# Editing a minibinder against SecB

Our target was SecB, the protein-export chaperone from Staphylococcus.

Target sequence: MASIREDVQFSNPTISESSFKINENFDSENFEGFGDIKLNLKKYYYEENNEIDNNNNNNGSALLSLEIIIGDIDWKYPFMFKVEIESFFEWENFKGTDIDKFLEINGAAILYSYSRAHISHITNTSKYPSFDLPFYNFTDNDYQ

Starting minibinder: MRTIRFEERNNDGNGIILSYTDEGEATFYARDGDDEFEIKYQLDKETAKELFEILLPAYKEIVYDRR

A model of the two together, with the target as the first chain:
């Protein structure tokens, strides 16, 4: 169990799915570089928020699952790689303003960071150049 | 107040939220591009339980029917 803040802890992230498929018809002479990665975050959470005073007394837990999709085997990419990575988050007396935004920003960033080595390692074992996850700024309010 | 919630959101900002509270409020939210809707509805616990019992088998088939 690891901690981001004194009031939020998370389990060691684990990969729940890793699917890598090479495009046997890839045309490297027309490859225009890596395109967009696709990110999809799922949250299954329980929250207890007491409204007795103006200070929230927020406790809860959440399972976060981040899906990362790289490439498209039908088109221009050397491979398609789908990774799902998940972690269980727990918080007690959360002191921030919005646990939901905290999970979407910091929780997603943690899962993204933990997946980086796996993606680099697996893509490096193929006959095509390895793929390293680009920097992604989770601090805007969306994943765009 | 106690809340359970499922949320899915992609990096285009599209997704859904389903929630239910121990005060009886069910929330259904979805966004797809410029289309967005939210419905909040008071749903008693017995009706919520029946709805969940209908949906859980379908959810399991959708999520775990990976072929």
């Amino acid at each position: 169990m690891a901690s981001i803040r004194e009031d939020v802890q998370f389990s060691n992230p684990t990969i729940s799915e890793s699917s890598f498929k090479i495009n046997e018809n890839f045309d490297s002479e027309n490859f225009e570089g890596f395109g967009d990665i696709k990110l999809n975050l799922k949250k299954y959470y329980y929250e207890e928020n007491n409204e007795i005073d103006n200070n929230n007394n927020n406790n809860g837990s959440a399972l976060l699952s981040l899906e990362i999709i790289i490439g498209d085997i039908d088109w221009k990419y050397p491979f398609m790689f789908k990774v799902e990575i998940e972690s269980f988050f727990e918080w007690e007396n959360f002191k921030g303003t919005d646990i939901d935004k905290f999970l979407e920003i910091n929780g997603a960033a943690i899962l993204y960071s933990y997946s980086r080595a796996h993606i680099s390692h697996i893509t490096n074992t193929s006959k095509y150049p390895s793929f390293d996850l680009p920097f992604y700024n989770f601090t805007d309010n969306d994943y765009q | 107040m106690r809340t359970i919630r499922f949320e899915e959101r992609n990096n285009d900002g599209n997704g859904i939220i389903l929630s239910y509270t121990d005060e009886g409020e069910a929330t259904f939210y979805a966004r797809d591009g410029d289309d967005e809707f939210e419905i909040k509805y008071q749903l008693d616990k017995e009706t919520a339980k029946e709805l969940f019992e209908i949906l859980l088998p379908a959810y399991k088939e959708i999520v775990y029917d990976r072929r």

Every structure and binding outcome here came from prediction; nothing was measured.

## Round 1: R5K, E8N, R9N, N10S

For R5K, E8N, R9N and N10S, the predicted binding outlook was strongly negative, so the starting design remained the incumbent.

All four edits fell in the binder's first strand, which paired with a target strand. Binder R5 and R9 had formed salt bridges with target D100 and E104, while binder E8 and N10 had met target N40. Shorter side chains may have fallen short of these partners, but the variant could not be placed reliably.

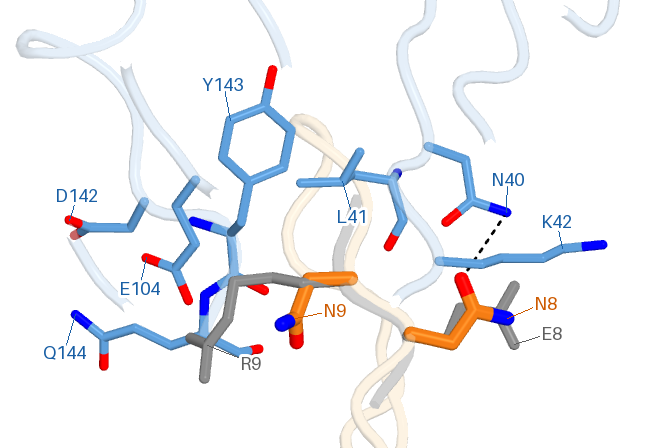
Binder edits R9N and E8N near target N40, K42 and E104, with old side chains gray, new ones orange and target residues blue. Here and below, any dashes link polar atoms that lie close in one sampled model; the text goes by what most predictions agree on, which may be fewer bonds.

## Round 2: R5Q, F6W, E7Y

With R5Q, F6W and E7Y present, modelled binding appeared greatly diminished.

Consider the charges: binder R5 had paired with target D100, and binder E7 with target K43. Both positions became neutral, while binder F6, which had rested on target Y44, grew bulkier. Lost ion pairs were a plausible cause, though no trustworthy complex emerged to check.

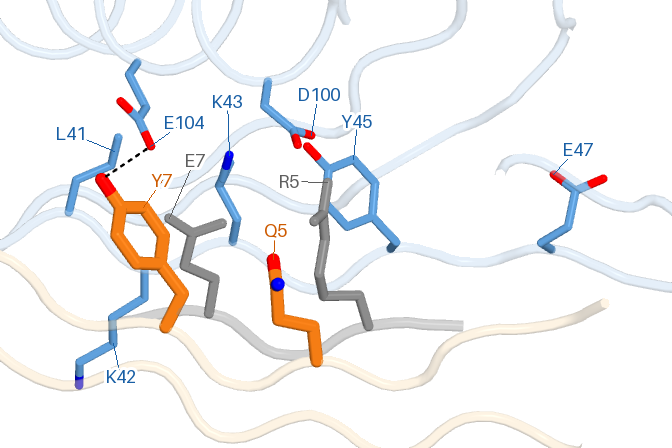
Binder edits E7Y and R5Q beside target K43, Y45 and D100.

## Round 3: I4T, R5K, E7R, R31L

Bearing I4T, R5K, E7R and R31L, the binder was predicted to bind less strongly than the incumbent.

Its placement was uncertain, so let us reason from the old contacts. E7R put a positive charge where target K43 had found a negative one, and I4T offered target Y46 less hydrophobic surface. R5K altered the partner of target D100, whereas binder R31 had only grazed target D142.

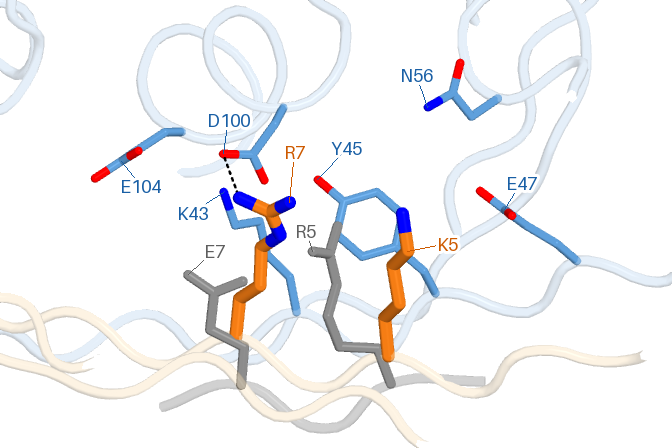
Binder edits E7R and R5K with target K43, D100 and E104.

## Round 4: T3G, R5S, N10Q, R66Q

By the model's reckoning, the T3G, R5S, N10Q, R66Q variant was a weaker binder than the incumbent.

Binder T3 had shared a backbone hydrogen bond with target E47, and glycine may have loosened that loop. Serine lacked the length and charge with which binder R5 had engaged target Y45 and D100. Without a dependable structure, both explanations stayed tentative.

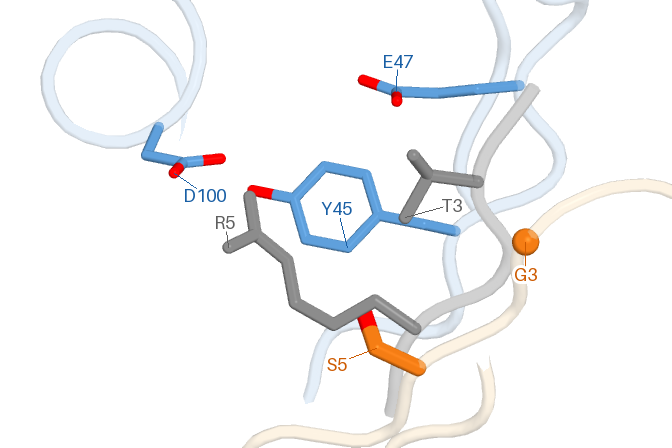
Binder edits R5S and T3G alongside target Y45, E47 and D100.

## Round 5: T3V, I4Y, R5F, R66Y

It seemed from the prediction that the T3V, I4Y, R5F, R66Y variant bound less strongly than the incumbent.

Could a ring stand in for binder R5? Phenylalanine might have covered target Y45, but had no charge for target D100. I4Y also enlarged the side chain facing target Y46. The model settled on no clear arrangement, leaving the blame unassigned.

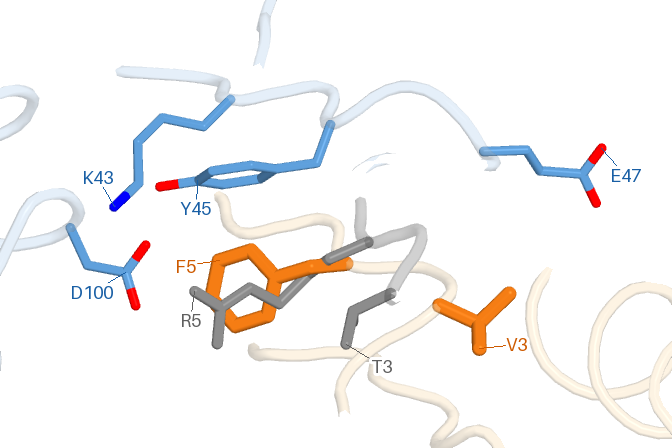
Binder edits R5F and T3V near target Y45, E47 and D100.

## Round 6: R2K, I4L, G13F

The computed binding outlook for R2K, I4L and G13F was sharply negative.

Binder R2 and I4 had both leaned on target Y46, where even conservative edits could have spoiled the fit. Binder G13 had only brushed target D142, but glycine permits loop conformations that phenylalanine resists. No reliable docking distinguished these possibilities.

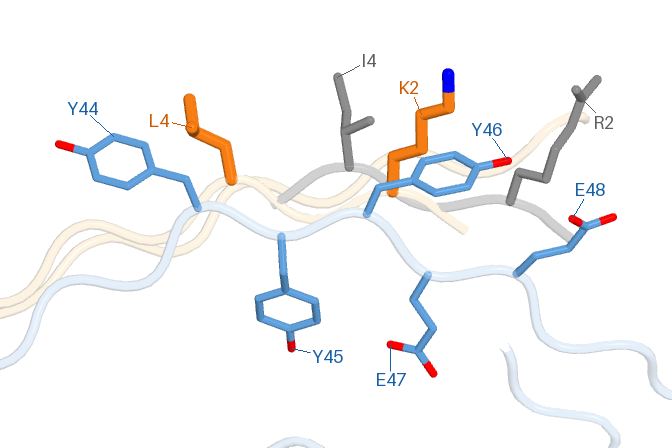
Binder edits R2K and I4L, overlaid on the earlier design's pose, near target Y46 and E48.

## Round 7: F6Y, D22S, D32L

In the presence of F6Y, D22S and D32L, predicted binding appeared greatly enhanced, and this variant became the incumbent.

Binder Y6 lay against target Y44, as phenylalanine had. Binder positions 22, in a loop, and 32, in the third strand, made no lasting target contact before or after. Binder K60 even approached the similarly charged target K42. The contacts thus left the gain unexplained, although shedding two negative charges may have suited this acidic target.

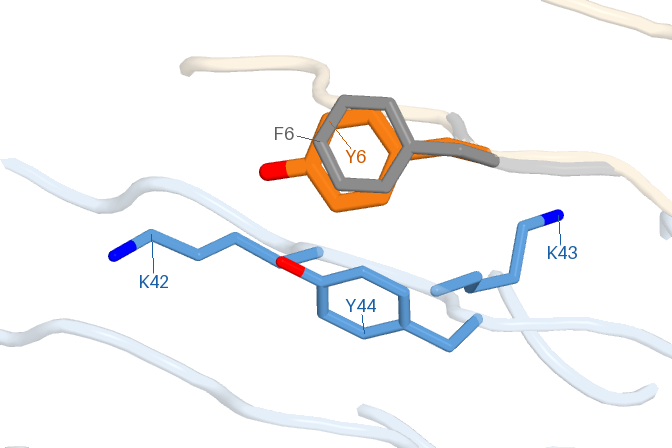
Binder edit F6Y with target K42, K43 and Y44.

## Round 8: R5K, Y6H, E7D

Carrying R5K, Y6H and E7D, the binder was expected to bind far less strongly than the new incumbent.

Notice that the charges facing target D100 and K43 were preserved, but on shorter side chains. Histidine likewise offered target Y44 a smaller, more polar ring. Reach and shape may therefore have mattered, though the variant found no convincing position.

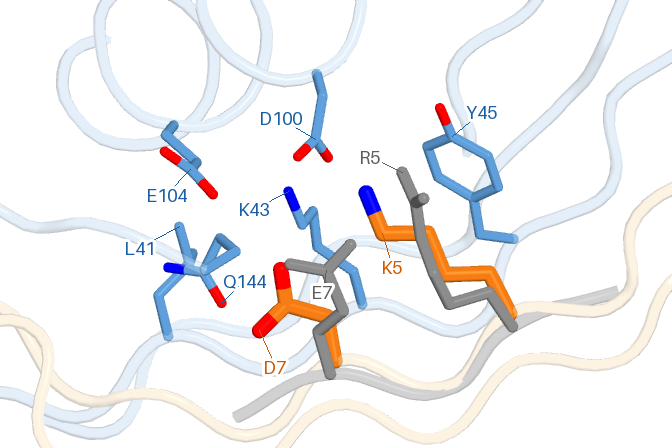
Binder edits E7D and R5K, superimposed on the earlier design's pose, near target K43, Y45 and D100.

## Round 9: R5L, Y6Q, R9M, N10G

The model judged the R5L, Y6Q, R9M, N10G variant a much weaker binder than the incumbent.

Binder L5 and M9 kept their backbone bonds to target Y45 and L41, but the salt bridges to target D100 and E104 vanished. Binder Q6 still touched target Y44, and binder M9 and G10 engaged target Y143. Meanwhile the binder shifted, and its first two residues released target Y46, E48 and N49. Backbone pairing alone was apparently insufficient.

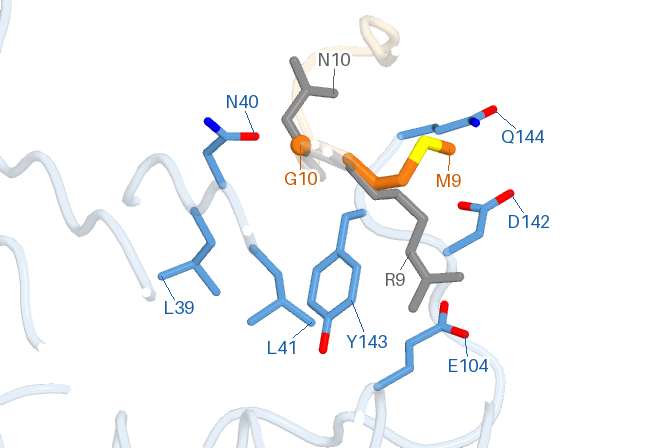
Binder edits R9M and N10G among target N40, L41, E104 and Y143.

## Round 10: N11K, Y29R, R67A

The N11K, Y29R, R67A variant seemed, as modelled, to bind far more weakly than the incumbent.

Binder N11, just past the first strand, had hydrogen-bonded to the backbone of target I37 and L39, a job suited to a compact amide. Binder Y29 and R67 had made little or no contact. That made N11K the natural suspect, though the new geometry was unresolved.

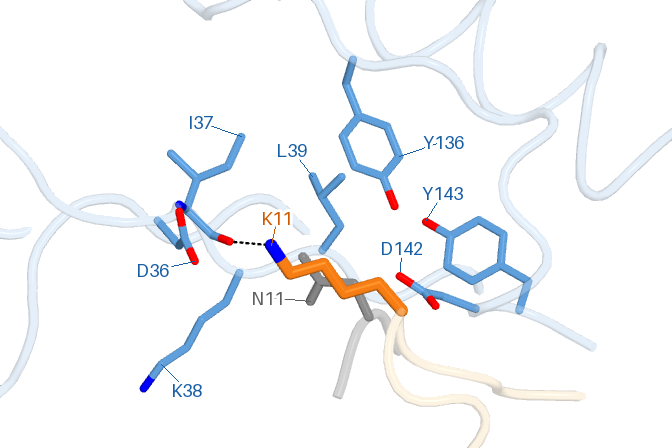
Binder edit N11K beside target I37, K38 and L39.

## Round 11: I4A, Y6F, E8G, R31E

For I4A, Y6F, E8G and R31E, the predicted outlook was much poorer binding.

Alanine trimmed the side chain that had met target Y46. Glycine, a poor strand former, removed the one that had reached target N40 and K42. Y6F undid an earlier edit, but with so much else changed and no credible complex, we could not weigh the hydroxyl itself.

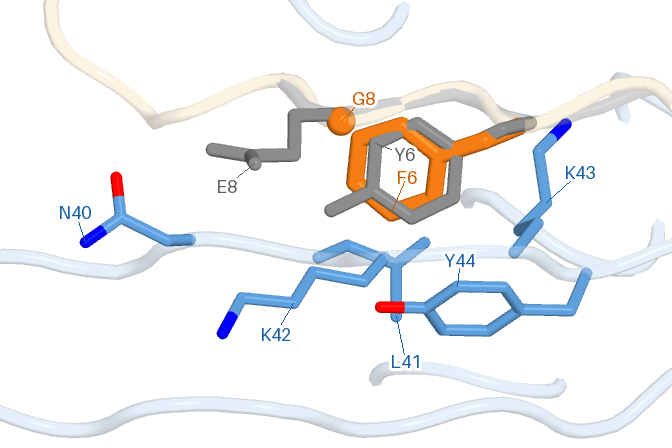
Binder edits Y6F and E8G with target N40, K42 and Y44.

## Round 12: M1R, K45L, K49L, K60R

With M1R, K45L, K49L and K60R in place, computed binding appeared enhanced, and all four edits were carried forward.

Binder R1 kept the backbone bond to target N49, binder R60 stayed near target K42, and the helix's new leucines had no regular target partner. Binder Y6 gained contact with target K43. These modest changes hardly explained the improvement; perhaps leucine steadied the helix.

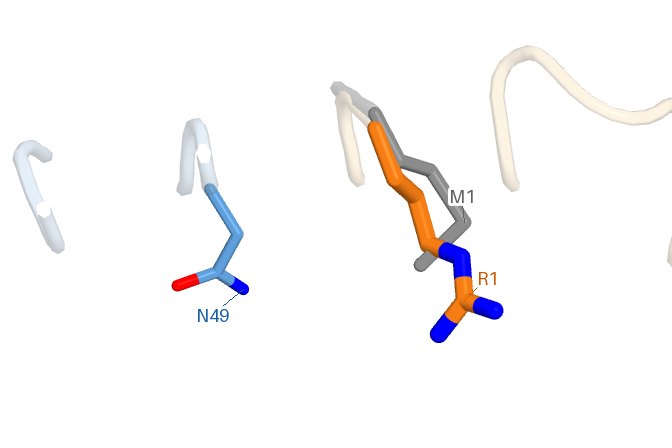
Binder edit M1R next to target N49.

## Round 13: R2V, E7N, E8H, N11Y

Bearing R2V, E7N, E8H and N11Y, the binder was predicted to hold the target far less strongly than the incumbent did.

These edits spanned the paired segment. Binder R2 had rested on target Y46 and E48, binder E7 had paired with target K43, and binder E8 and N11 had hydrogen-bonded to target N40 and the nearby backbone. Disrupting any could have hurt, and the binding mode became uncertain.

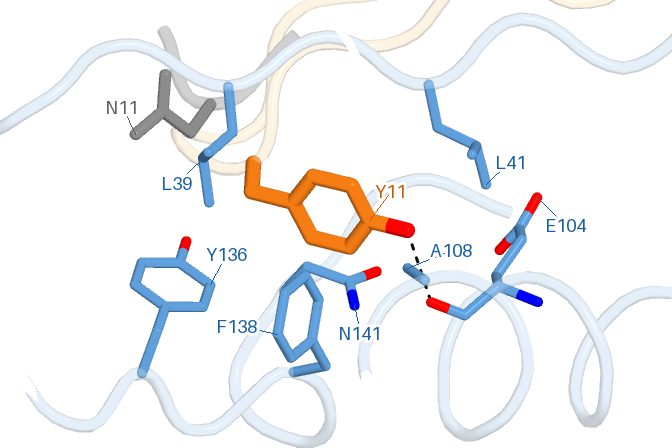
Binder edit N11Y among target L39, Y136 and F138.

## Round 14: R2M, Y6R, R9K

By the model's estimate, the R2M, Y6R, R9K variant was a far weaker binder than the incumbent.

Binder K9 retained the salt bridge to target E104 but lost arginine's hydrogen bond to the backbone of target Y143. Binder R6 still met target Y44 and added a bond to the backbone of target Y45. However, binder M2 disengaged, and its neighbours lost their backbone bonds to target N49 and E47. That fraying, or the missing aromatic ring, may have been costly.

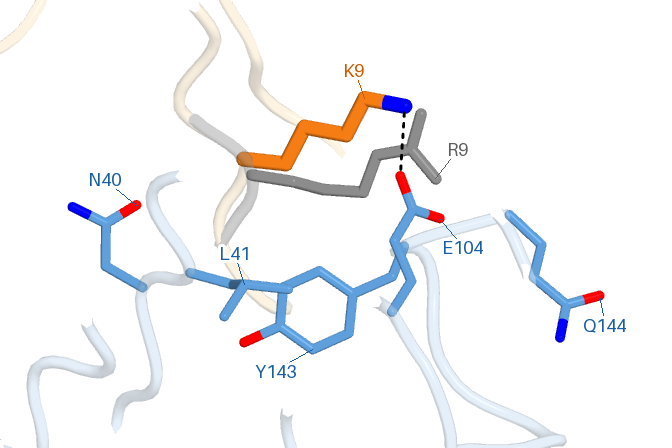
Binder edit R9K with target L41, E104 and Y143.

## Round 15: T3L, D12E, I17R, L51V

In the prediction, the T3L, D12E, I17R, L51V variant seemed to bind more strongly than the incumbent, and replaced it.

Binder L3 nestled against target Y44 and Y46, a suitable surface for leucine. Binder R2 left target Y46 and E48 for a backbone bond and salt bridge with target E47. Binder I4 gained a backbone bond to target Y45, while binder R1 released target N49. Farther along, the longer binder E12 reached target K38; binder R17 and V51 made no persistent contact. The rearranged N-terminus plausibly helped, but no edit was tested alone.

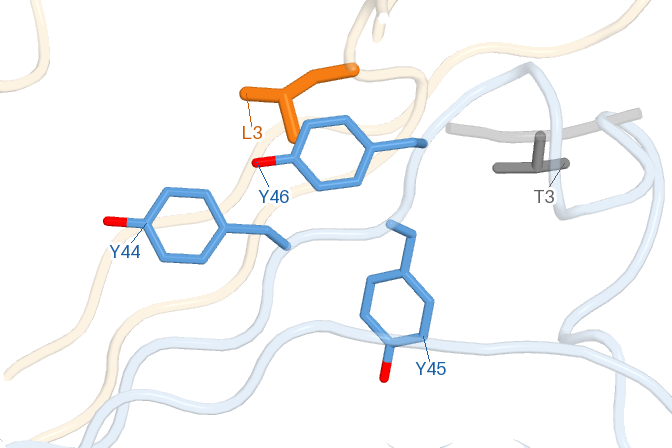
Binder edit T3L near target Y44 and Y46, with the old binder overlaid on the new pose.

## Round 16: R9T, S22E, R31T

The modelled binding outlook for R9T, S22E and R31T was roughly neutral, and the incumbent stayed.

Binder T9 kept the backbone bond to target L41 but gave up target E104 and Y143. Binder S22 had by now been hydrogen-bonding to target D53; glutamate instead lay against target I52 and D53, despite the like charge. Binder position 31 remained unengaged. The E104 salt bridge thus looked dispensable here, perhaps offset by threonine's preference for strands.

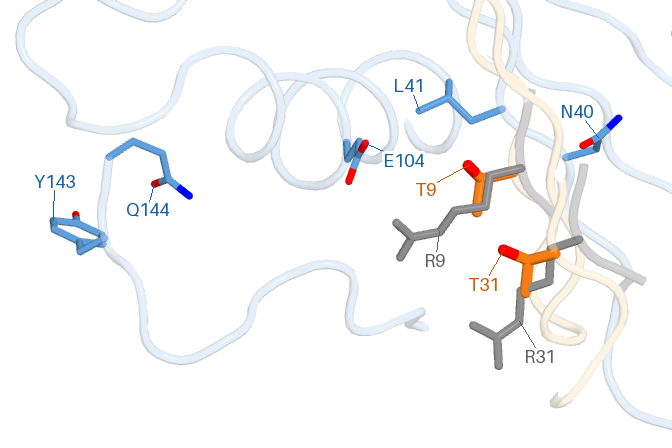
Binder edits R9T and R31T, shown with target L41, E104 and Y143.

## Round 17: R1Q, R9H, N11M, L45K

Given R1Q, R9H, N11M and L45K, predicted binding appeared diminished.

Binder M11 touched target L39, Y136, F138 and N141, but lost asparagine's hydrogen bonds. Binder H9 traded the salt bridge with target E104 for a hydrogen bond to target N141. Binder Q1 met target Y46, and binder K45 had no stable partner. Since losing that salt bridge had just been tolerated, N11M seemed the likelier cost.

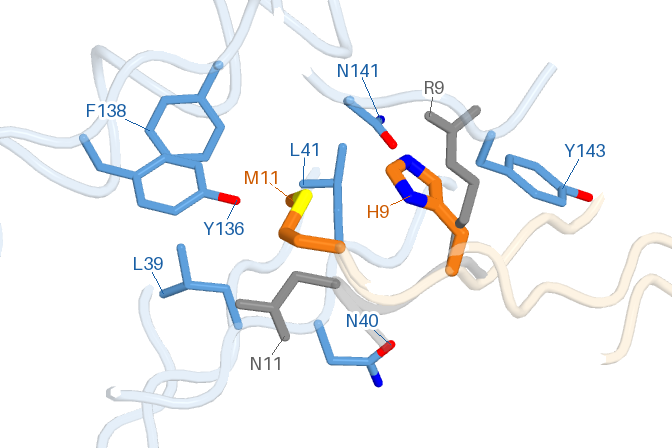
Binder edits R9H and N11M among target L39, Y136, N141 and Y143.

## Round 18: R2P, L3Q, N10R, R31L

Carrying R2P, L3Q, N10R and R31L, the binder was computed to bind less strongly than the incumbent.

Proline, lacking both a charge and a backbone NH, lost both links to target E47, and binder Q3 left target Y44 and Y46. The binder moved, and its I4 swapped a backbone bond with target Y45 for packing. Binder R10 still met target N40 and binder L31 stayed clear, so the N-terminal edits were the more plausible cause.

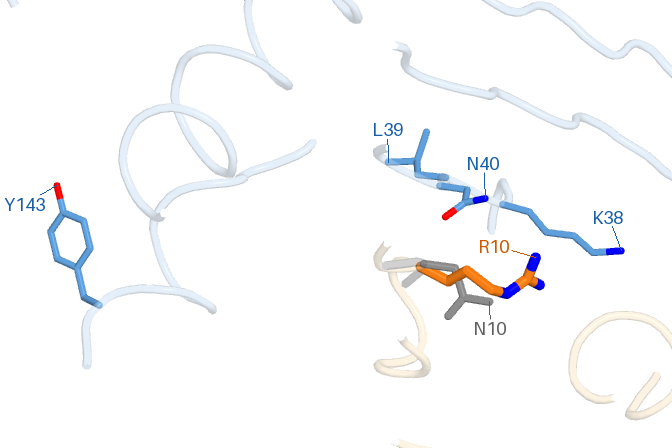
Binder edit N10R near target K38, N40 and Y143.

## What SecB wants from a binder

The best design came from round 15 and was predicted to bind far better than the start, with a confidently modelled interface. It carried M1R, T3L, F6Y, D12E, I17R, D22S, D32L, K45L, K49L, L51V and K60R.

Its sequence: RRLIRYEERNNEGNGIRLSYTSEGEATFYARLGDDEFEIKYQLDLETALEVFEILLPAYREIVYDRR

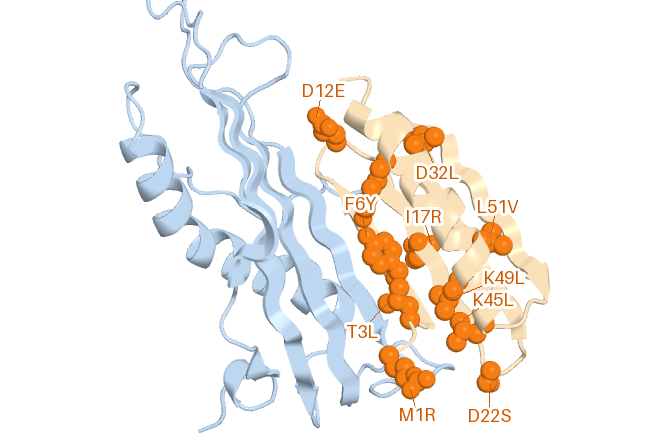
The whole final complex, with the target pale blue, the binder pale orange and side chains differing from the start as orange spheres.

So what should you take away? The predictions favored an extended segment, binder residues 2 to 12, paired along target residues 37 to 47.

At one end, they favored arginine at binder position 2 for target E47, leucine at 3 for target Y44 and Y46, and isoleucine at 4 for target N50 and I52. In the middle, they favored arginine at 5 for target Y45 and D100, tyrosine at 6 for target Y44, and glutamates at 7 and 8 for target K43 and N40. At the other end, they favored asparagine at 11 to hydrogen-bond with the target backbone. Binder position 9 accepted threonine in one combination, and every improvement also included edits away from the interface.

The predictions argued against replacing binder R5, E7 or N11, even where charge was conserved, and against glycine or proline within the paired segment. Because the edits always came in groups, treat each preference as an inference.